# Design review: an antibody Fv against glyoxalase

The target was glyoxalase from Actinomycetes.

Target sequence: MTGFHHVEVWITNLEEAVNEWGWLLNRLGFILENSWEEGQSWAIGSAYLTLTTSPNTTATAHDRRRPGVNHLAFKAGSPTSVDSIMSDAPVHGWRPLYHDRYPHAGGQDHYAGWLENTAGFKAEVVAEQVPHTREFLS

Starting Fv, numbered sequentially along each chain: VH: QVQLQQSGSEMARPGASVKLPCKASGDTSTNYLMHWVKQRHGHGPEWIGNILPSQGYTNYAEKFKNKVTLTVDRSSRTVYMHLSRLTSEDSAVYYCTRQGPNGAMAYWGQGTSLTVSS VL: DILMTQTPLSLPVSLGDQASISCRSSQNLLRSRGKTFLEWYLQRPGQSPKLLIYKASNRASGVPDRFSGSGSGTDFTLKISRVEAEDLGIYYCFQSFSSPRTFGGGTKLEIK

The two are predicted to dock like this:
């Protein structure tokens, strides 16, 4: 089977990252597979996401506007699941982005929310179970 | 030095529920997984599941998902294993164990002996 | 589930002998960066299990150097260079590679 084997996310404050990313990943159905002094590994199917500090970082702050990875997008199930995650996110360190265009900031056929955590990482939660209700609403 | 304190013996009737404590002392970091292991008399150990005490996230072996619930009381630094709808098959020693920095189960409680009988 | 098969089931020895215990996993236990998620535990009579080896070949703190682990992929070995009385008990291999984590069936190290 092909696909992502894993994604490794370098962070600078483990306690904050574990609290913020851990909440989001758990809500998205990832299973915490391991936790150690420098990081955590979160599994989904055959792939995993690693959160870790690293002595090889060259900066103290993440800047998603530099060339590289701008954000990670996750399948979040139904539009109701997206709404629930977005409603709960602020008390877990995730600030909603593009509030005035929610849930269609990515286009009329795209039901999603965008979040920024306290370290400036951006995450997108995307509905994949979008029925043809748009025909009735428009 | 990390120490895990468990109760020595517990008795229960079939159909009842029981709540087994595991209290951590010494190095009380909450970023290491706490595991539970079942060992029936004369058998090898069997992994039940684990919990991350700092966040309460759990992972269970499939055969235990409808039998076991793990919870944490952060104020007392105690993890609890809840066993429900007890049968004689639940009679066993239950160990709690915590991971060390290397990710292996480095610290073990002395085990709680659960006896389920009429 | 990852099946862990140990051989032999019983290993009679005299004190001072070398001992060798084998463990085979039903799938590869290697993750990225060359780390193999295979552990060895000793359970002495009436006691909790004790970690001996982690990541296939690293001795845990306080474990004597007469214990060594080796192997990769699916085939692993625990060796004891000179068996002492305190080494008697049941040895378990264990995979921490994926859920559910699983133990091998055990190898009893006992006096001839």
């Amino acid at each position: 089977m092909t696909g992502f084997h894993h994604v490794e996310v370098w962070i600078t404050n483990l306690e904050e990252a574990v609290n913020e990313w851990g909440w989001l990943l758990n809500r998205l159905g990832f299973i915490l597979e391991n936790s150690w002094e420098e990081g955590q590994s979160w599994a989904i199917g055959s792939a995993y996401l690693t959160l870790t500090t690293s002595p090889n970082t060259t900066a103290t702050a993440h800047d998603r506007r530099r060339p590289g990875v701008n954000h990670l997008a996750f399948k979040a199930g139904s539009p109701t699941s997206v709404d629930s995650i977005m409603s709960d996110a602020p008390v877990h360190g995730w600030r909603p982005l593009y509030h005035d265009r929610y849930p269609h900031a990515g286009g009329q056929d795209h039901y999603a929310g965008w979040l920024e955590n306290t370290a400036g990482f951006k995450a997108e939660v995307v509905a994949e179970q979008v029925p043809h209700t748009r025909e009735f609403l428009s | 030095q990390v120490q895990l304190q468990q109760s020595g013996s517990e008795m229960a009737r079939p159909g009842a529920s029981v709540k087994l404590p595991c209290k951590a002392s010494g190095d009380t970091s909450t970023n290491y997984l706490m595991h539970w292991v079942k060992q029936r008399h004369g058998h090898g150990p069997e992994w039940i599941g684990n919990i991350l005490p700092s966040q309460g996230y759990t992972n269970y072996a499939e055969k235990f998902k409808n039998k076991v619930t793990l919870t944490v009381d952060r104020s007392s630094r105690t993890v609890y294993m809840h066993l429900s709808r007890l049968t004689s098959e639940d009679s066993a020693v239950y160990y709690c164990t915590r991971q060390g920095p290397n990710g292996a189960m480095a610290y073990w409680g002395q085990g709680t002996s659960l006896t389920v009988s009429s | 589930d990852i099946l862990m098969t140990q051989t032999p089931l019983s290993l009679p020895v005299s004190l001072g002998d070398q001992a060798s215990i084998s463990c085979r996993s039903s799938q590869n236990l290697l993750r990225s960066r060359g780390k193999t998620f295979l552990e060895w535990y000793l359970q002495r009579p009436g006691q909790s299990p004790k970690l001996l080896i982690y990541k296939a070949s690293n001795r845990a703190s306080g474990v004597p150097d007469r214990f060594s682990g080796s192997g990769s992929g699916t085939d692993f070995t625990l060796k004891i260079s000179r068996v002492e009385a305190e080494d008697l008990g049941i040895y378990y291999c264990f995979q921490s590679f994926s859920s559910p984590r699983t133990f091998g069936g055990g190898t009893k190290l006992e006096i001839k």

All structures, and every gain, loss or tie described here, were computed rather than measured.

## Variant 1

Heavy-chain tyrosine 57 to isoleucine, with light-chain arginine 31 to glycine and serine 99 to asparagine, was flagged in prediction as far looser than the parent sequence. Tyr57 had lain against target Gly22, Asn26 and Trp42 and hydrogen-bonded to the helix backbone, while Arg31 had formed a salt bridge with target Glu33, which Ser99 only grazed. The variant could not be placed reliably, and no single mutation could be blamed.

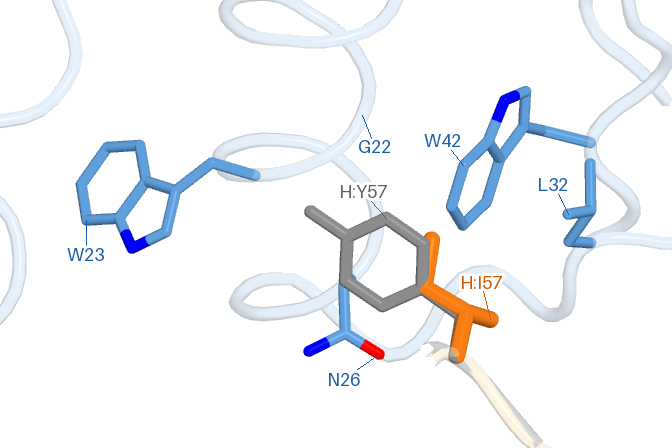
Heavy-chain tyrosine 57 (gray) to isoleucine (orange), overlaid on the parent pose near target Gly22, Trp23, Asn26 and Trp42 (blue). Dashes in these pictures mark polar contacts in a single prediction; the discussion ignores those that don't recur across predictions.

## Variant 2

Grafting light-chain serine 32 to asparagine and phenylalanine 97 to methionine onto the parent sequence improved its predicted grip. Ser32 had only brushed target His6 and Tyr48, whereas Asn32 rested against Tyr48 and hydrogen-bonded to it through its own backbone. Position 97 stayed at the fringe of target Glu33. The contacts suggested Asn32 as the source of the gain, though it was not tested alone. Both mutations were carried forward.

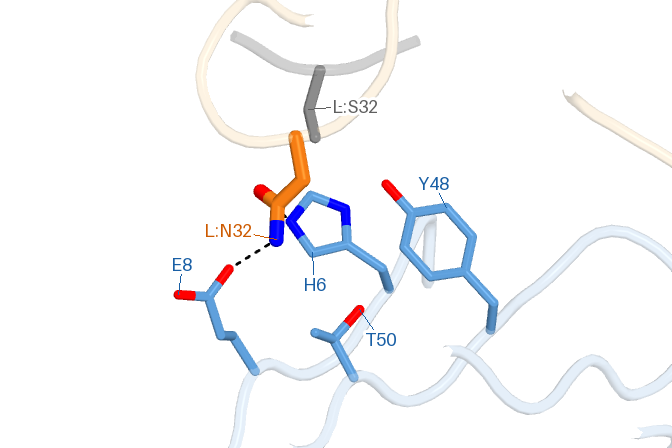
Light-chain serine 32 to asparagine, with target His6, Glu8, Tyr48 and Thr50.

## Variant 3

Put simply, heavy-chain leucine 33 to glutamate, with light-chain arginine 31 to proline and serine 98 to asparagine, made the modelled binder stick far less tightly. Leu33 had leaned on target Asn34 and Ser35, and Ser98 had been peripheral. No dependable pose emerged, but adding an acid while removing the arginine paired with target Glu33 plausibly suited this acidic stretch poorly.

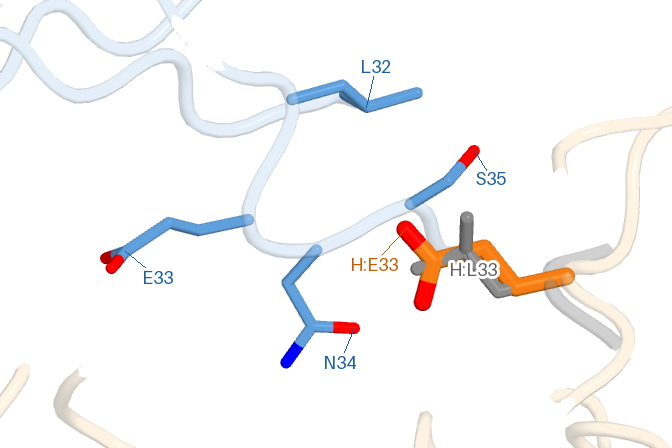
Heavy-chain leucine 33 to glutamate, overlaid on the parent pose near target Leu32 through Ser35.

## Variant 4

Heavy-chain proline 101 to lysine was predicted to be about indistinguishable from the parent sequence. Both residues merely skimmed target Trp36 and Glu37, so the new charge found no salt bridge. Proline stayed.

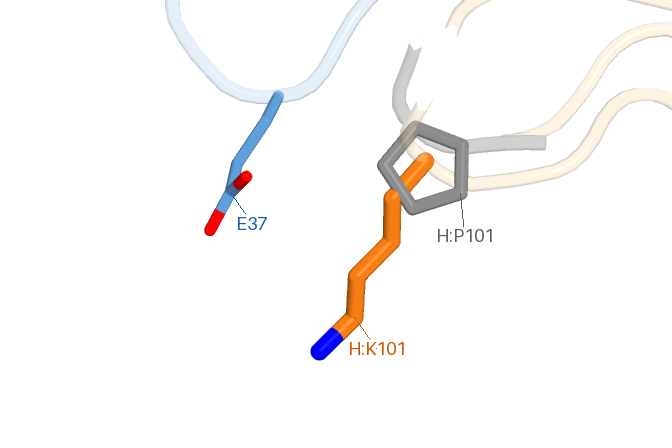
Heavy-chain proline 101 to lysine, with target Glu37.

## Variant 5

Introducing light-chain arginine 31 to methionine and serine 98 to glutamate loosened the predicted grip. Methionine preserved the contact with target Tyr48 but could not replace the salt bridge to target Glu33, and Glu98 put a like charge near that same acid. Either effect could have accounted for the loss.

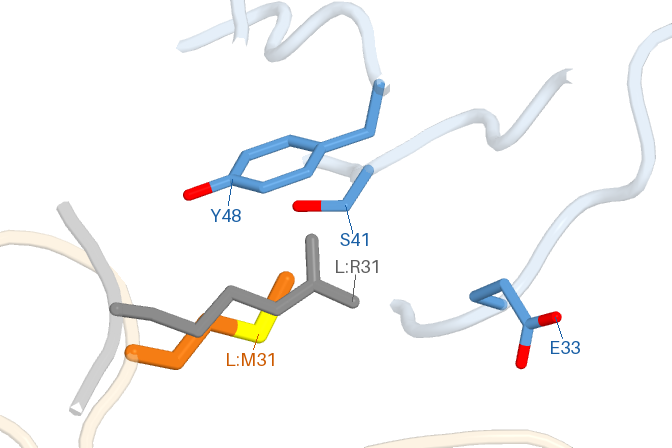
Light-chain arginine 31 to methionine, with target Glu33, Ser41 and Tyr48.

## Variant 6

With heavy-chain glutamine 99 to glutamate, the binder was expected to stick much as before. The hydrogen bonds from Gln99 to target Asn34 and the Ser35 backbone disappeared, as did nearby contacts from heavy-chain Asn31 and Leu33. Perhaps in compensation, light-chain Arg31 and Phe37 engaged target Asn34, and light-chain Lys35 reached target Trp36. The mutation was not kept.

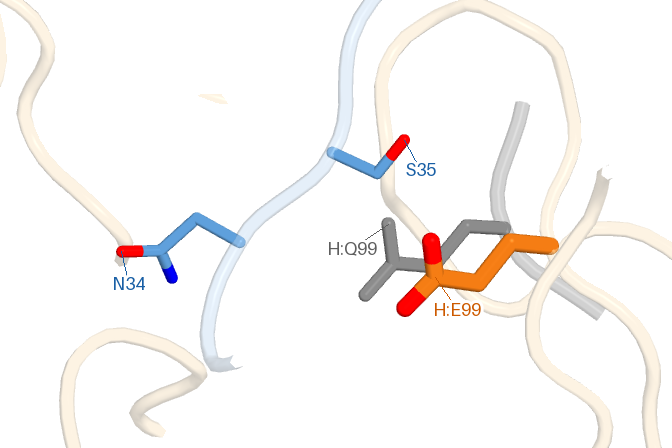
Heavy-chain glutamine 99 to glutamate, with target Asn34 and Ser35.

## Variant 7

Heavy-chain asparagine 31 to leucine and tyrosine 57 to phenylalanine were computed to bind more tightly than the parent sequence. Leu31 kept the backbone hydrogen bond to target Ser35 and added nonpolar contact with Leu14 and Val18 on the target helix. Phe57 gave up a hydrogen bond to the target Trp23 backbone but nestled against Gly22, Trp23, Asn26 and Trp42. Better hydrophobic burial may have outweighed that loss and the lapse of the bond from heavy-chain Gln99 to target Asn34. The pair was carried forward, its contributions unseparated.

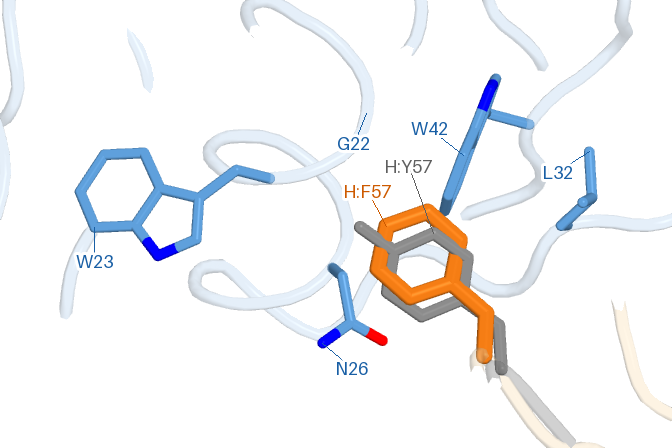
Heavy-chain tyrosine 57 to phenylalanine, with target Gly22, Trp23, Asn26 and Trp42.

## Variant 8

Grafting on heavy-chain leucine 52 to glycine and glutamine 55 to arginine, plus light-chain serine 98 to threonine, greatly weakened the predicted grip. Leu52 had covered target Leu32, and Gln55 had touched target Val18 and hydrogen-bonded to Asn19, while Ser98 made little contact. Lost packing and a bulkier, charged residue beside the helix were possible causes, but the modelled complex was too uncertain to tell.

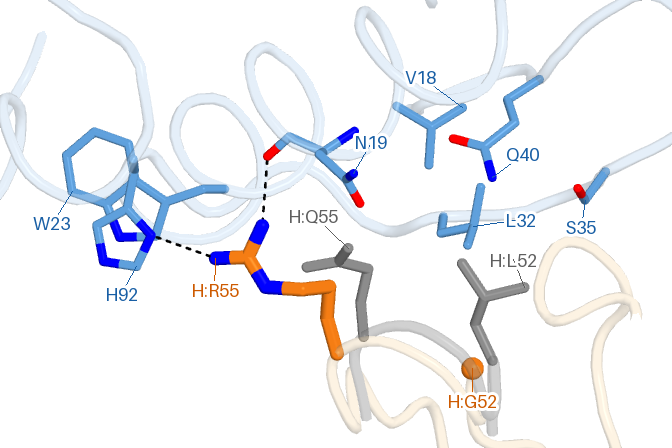
Heavy-chain glutamine 55 to arginine and leucine 52 to glycine, with target Val18, Asn19, Trp23 and Leu32.

## Variant 9

Heavy-chain tyrosine 32 to serine and leucine 52 to glycine made the binder stick less tightly in the model. Neither new residue held a lasting contact. Tyr32 had only grazed target Glu37, so uncovering the hydrophobic target Leu32 by removing the Leu52 side chain seemed the likelier cost.

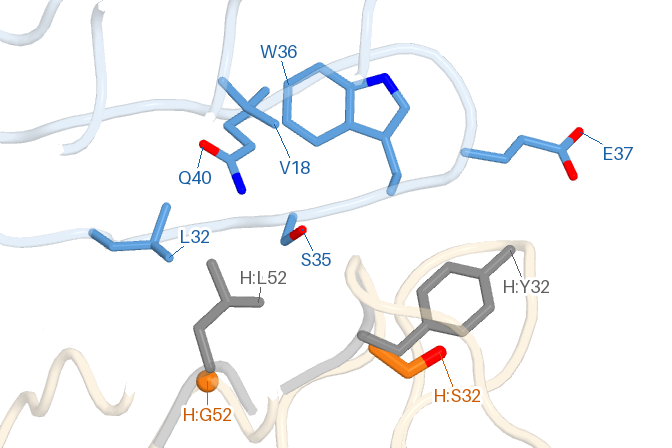
Heavy-chain leucine 52 to glycine and tyrosine 32 to serine, with target Val18, Leu32, Ser35 and Glu37.

## Variant 10

Heavy-chain glycine 103 to asparagine was flagged as tighter in predicted binding than the parent sequence. Glycine had made no stable contact. Asn103 settled against target Asn34 and hydrogen-bonded to the target Ser35 backbone through both its main chain and its side chain, probably because an amide suits the exposed polar groups of a strand. Light-chain Arg31 and Lys35 also gained contacts with target Asn34 and Trp36 respectively, while heavy-chain Leu33 left Ser35. The mutation was carried forward.

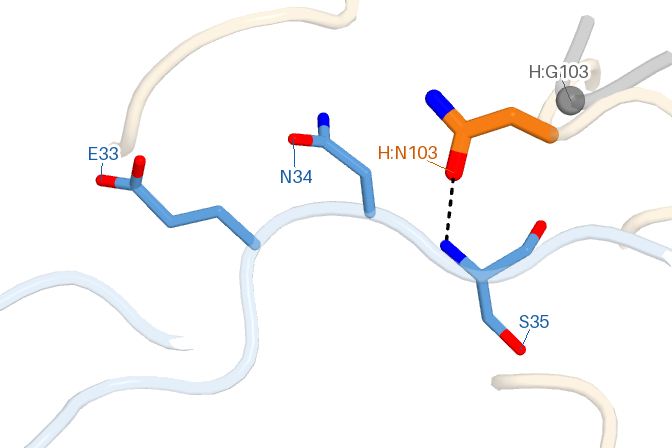
Heavy-chain glycine 103 to asparagine, with target Glu33, Asn34 and Ser35.

## Variant 11

Adding heavy-chain asparagine 59 to histidine and light-chain methionine 97 to phenylalanine sharply loosened the computed grip. His59 still met target Ile31. Met97 had by now acquired a backbone hydrogen bond to target Asn34, which Phe97 lacked. The bonds from heavy-chain Pro101 to target Glu37 and from heavy-chain Asn103 to target Ser35 also vanished, suggesting a disturbance that spread to CDR-H3.

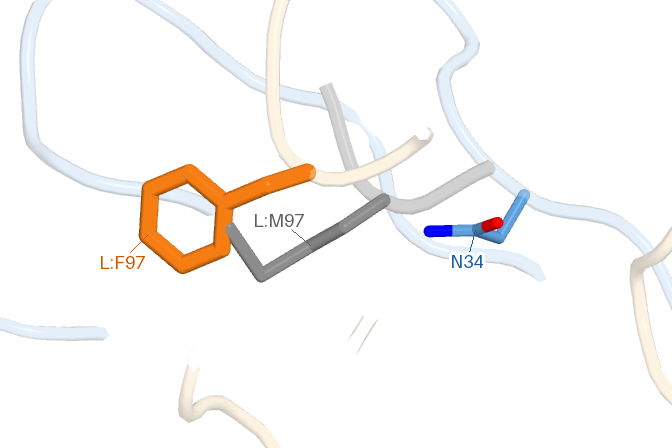
Light-chain methionine 97 to phenylalanine, with target Asn34.

## Variant 12

Heavy-chain proline 101 to lysine, now alongside Asn103, left the binder predicted to stick about as before. Lysine kept the main-chain hydrogen bond that proline now made with target Glu37, and added packing and a salt bridge there. These extra contacts did not explain the tie, although desolvating charges can cancel the benefit of pairing them. Proline remained.

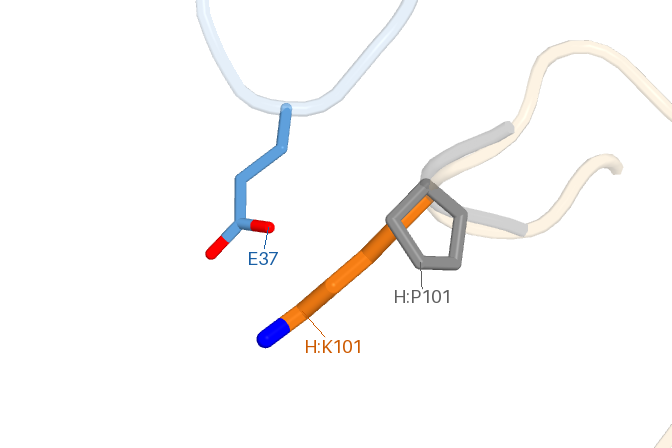
Heavy-chain proline 101 to lysine, beside target Glu37.

## Variant 13

Heavy-chain asparagine 102 to leucine came out looser in prediction than the parent sequence. Asn102 had lightly touched target Ser35, and leucine found no steady partner. Heavy-chain Asn103 lost its main-chain bond to Ser35, and heavy-chain Leu33 shifted from target Leu32 to Ser35. A polar residue here may help to shape the loop, since its direct contact seemed too faint to explain the loss.

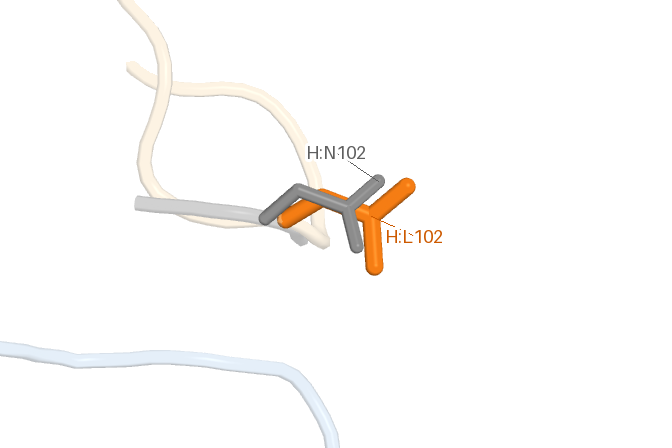
Heavy-chain asparagine 102 to leucine, with no target residue near enough to draw.

## Variant 14

Grafting heavy-chain asparagine 59 to histidine and proline 101 to lysine onto the parent sequence left its predicted grip essentially unchanged. His59 maintained the contact with target Ile31, and Lys101 again formed a salt bridge with target Glu37 without evident benefit. Neither was kept.

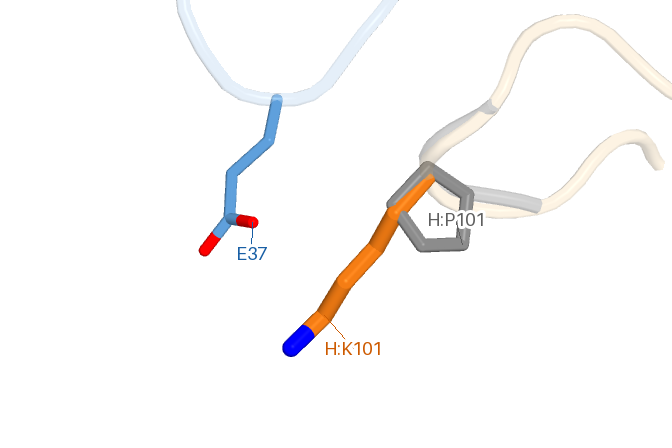
Heavy-chain proline 101 to lysine, near target Glu37.

## Variant 15

Put simply, heavy-chain asparagine 59 to histidine alone left modelled binding about where it was. Either side chain rested against target Ile31, and asparagine stayed. This tolerance implicated light-chain Phe97, alone or in combination with His59, in the large loss of variant 11.

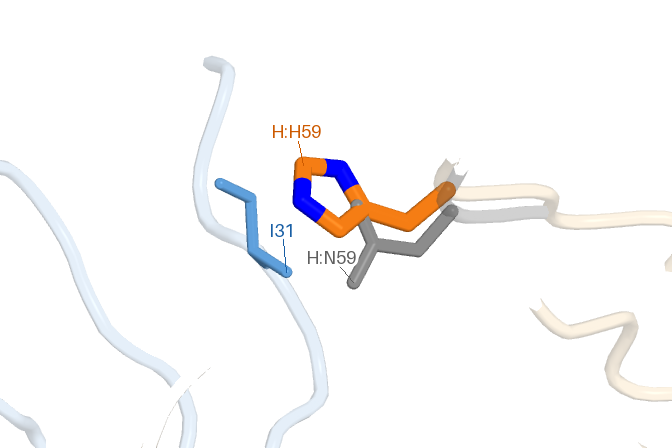
Heavy-chain asparagine 59 to histidine, with target Ile31.

## Variant 16

Heavy-chain tyrosine 32 to methionine, phenylalanine 57 to valine and asparagine 102 to histidine were together predicted to be on a par with the parent sequence. The smaller Val57 held target Asn26 and Trp42 but no longer reached Gly22 or Trp23. Position 32 stayed unengaged, and His102 brushed target Trp36. Heavy-chain Asn103 again lost its main-chain bond to target Ser35, so that loss need not have caused the result of variant 13. The thinner contacts did not explain the tie, and the parent sequence stood.

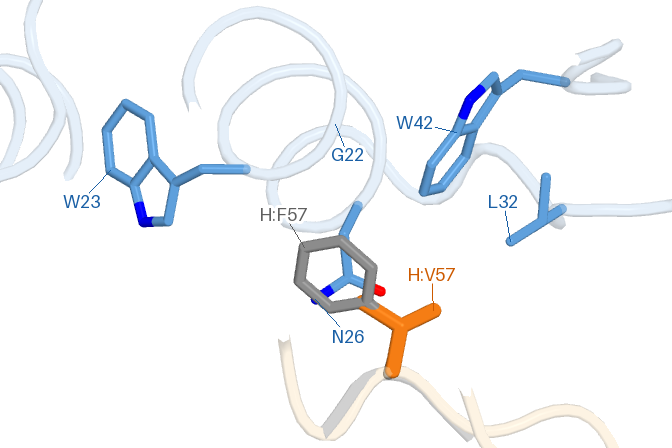
Heavy-chain phenylalanine 57 to valine, with target Gly22, Trp23, Asn26 and Trp42.

## Variant 17

Grafting on heavy-chain tyrosine 32 to glutamine and proline 101 to isoleucine, with light-chain serine 99 to threonine, improved the predicted grip. Ile101 retained the main-chain bond with target Glu37 and also lay against that residue. Thr99 kept its backbone bond to target Glu33 and traded packing for a side-chain hydrogen bond. Gln32 made no lasting contact, while heavy-chain Thr30 gained a bond to target Glu15 and heavy-chain Leu33 lost touch with target Leu32. All three mutations were carried forward, with none separately credited.

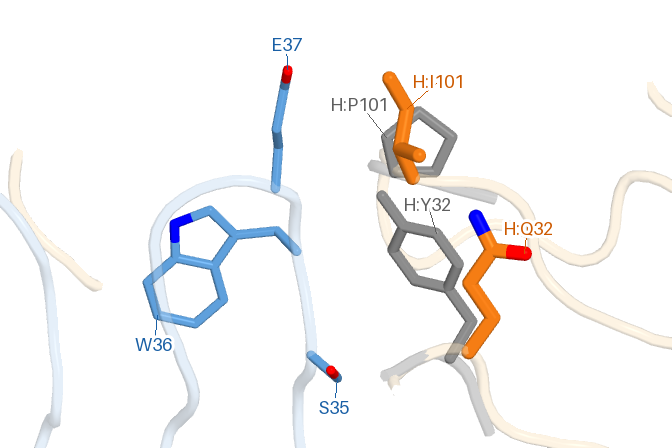
Heavy-chain proline 101 to isoleucine and tyrosine 32 to glutamine, with target Ser35, Trp36 and Glu37.

## The final design

Variant 17 was the best overall, with a confidently modelled interface and far better predicted binding than the start.

Final sequence: VH: QVQLQQSGSEMARPGASVKLPCKASGDTSTLQLMHWVKQRHGHGPEWIGNILPSQGFTNYAEKFKNKVTLTVDRSSRTVYMHLSRLTSEDSAVYYCTRQGINNAMAYWGQGTSLTVSS VL: DILMTQTPLSLPVSLGDQASISCRSSQNLLRNRGKTFLEWYLQRPGQSPKLLIYKASNRASGVPDRFSGSGSGTDFTLKISRVEAEDLGIYYCFQSMSTPRTFGGGTKLEIK

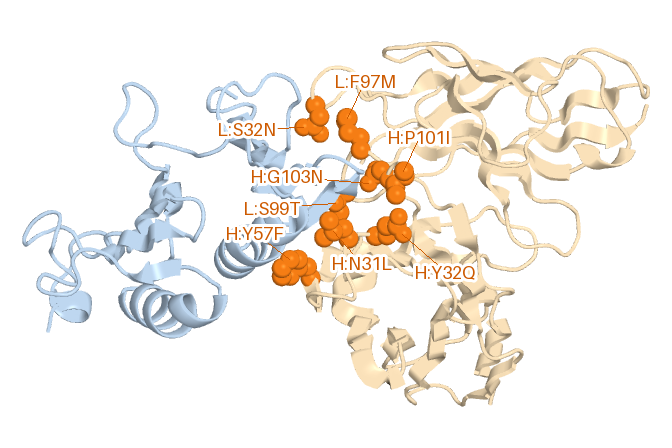
The whole final complex, with the target pale blue, the binder pale orange and side chains that differ from the start as orange spheres.

## What the predictions favored

The predictions favored hydrogen bonding along target Glu33 through Glu37. Heavy-chain Asn103, a small amide facing the Ser35 backbone, gave the only gain traced to a single mutation. Heavy-chain Gln99 and Ile101 and light-chain Ser96, Met97, Thr99 and Arg101 bonded to the same stretch, and flexible methionine appeared preferable to phenylalanine at light-chain position 97. Light-chain Arg31 and Arg33 supplied positive charge opposite target Glu33 and Glu8, and the polar light-chain Asn32 ended up bonded to target Ser41 and Thr50.

Around the target helix and Leu32, the favored heavy-chain residues were largely nonpolar: leucine at 31 and 52 and phenylalanine at 57, although valine at 57 was tolerated in one combination. Heavy-chain Thr30 and Gln55 added hydrogen bonds to target Glu15 and Asn19.

The predictions argued against replacing light-chain Arg31 or cutting heavy-chain Leu52 to glycine, since every such variant fared worse, albeit always with other mutations present. Leucine at heavy-chain position 102 was unfavorable on its own, and lysine at heavy-chain position 101 brought no predicted gain even when it formed a salt bridge.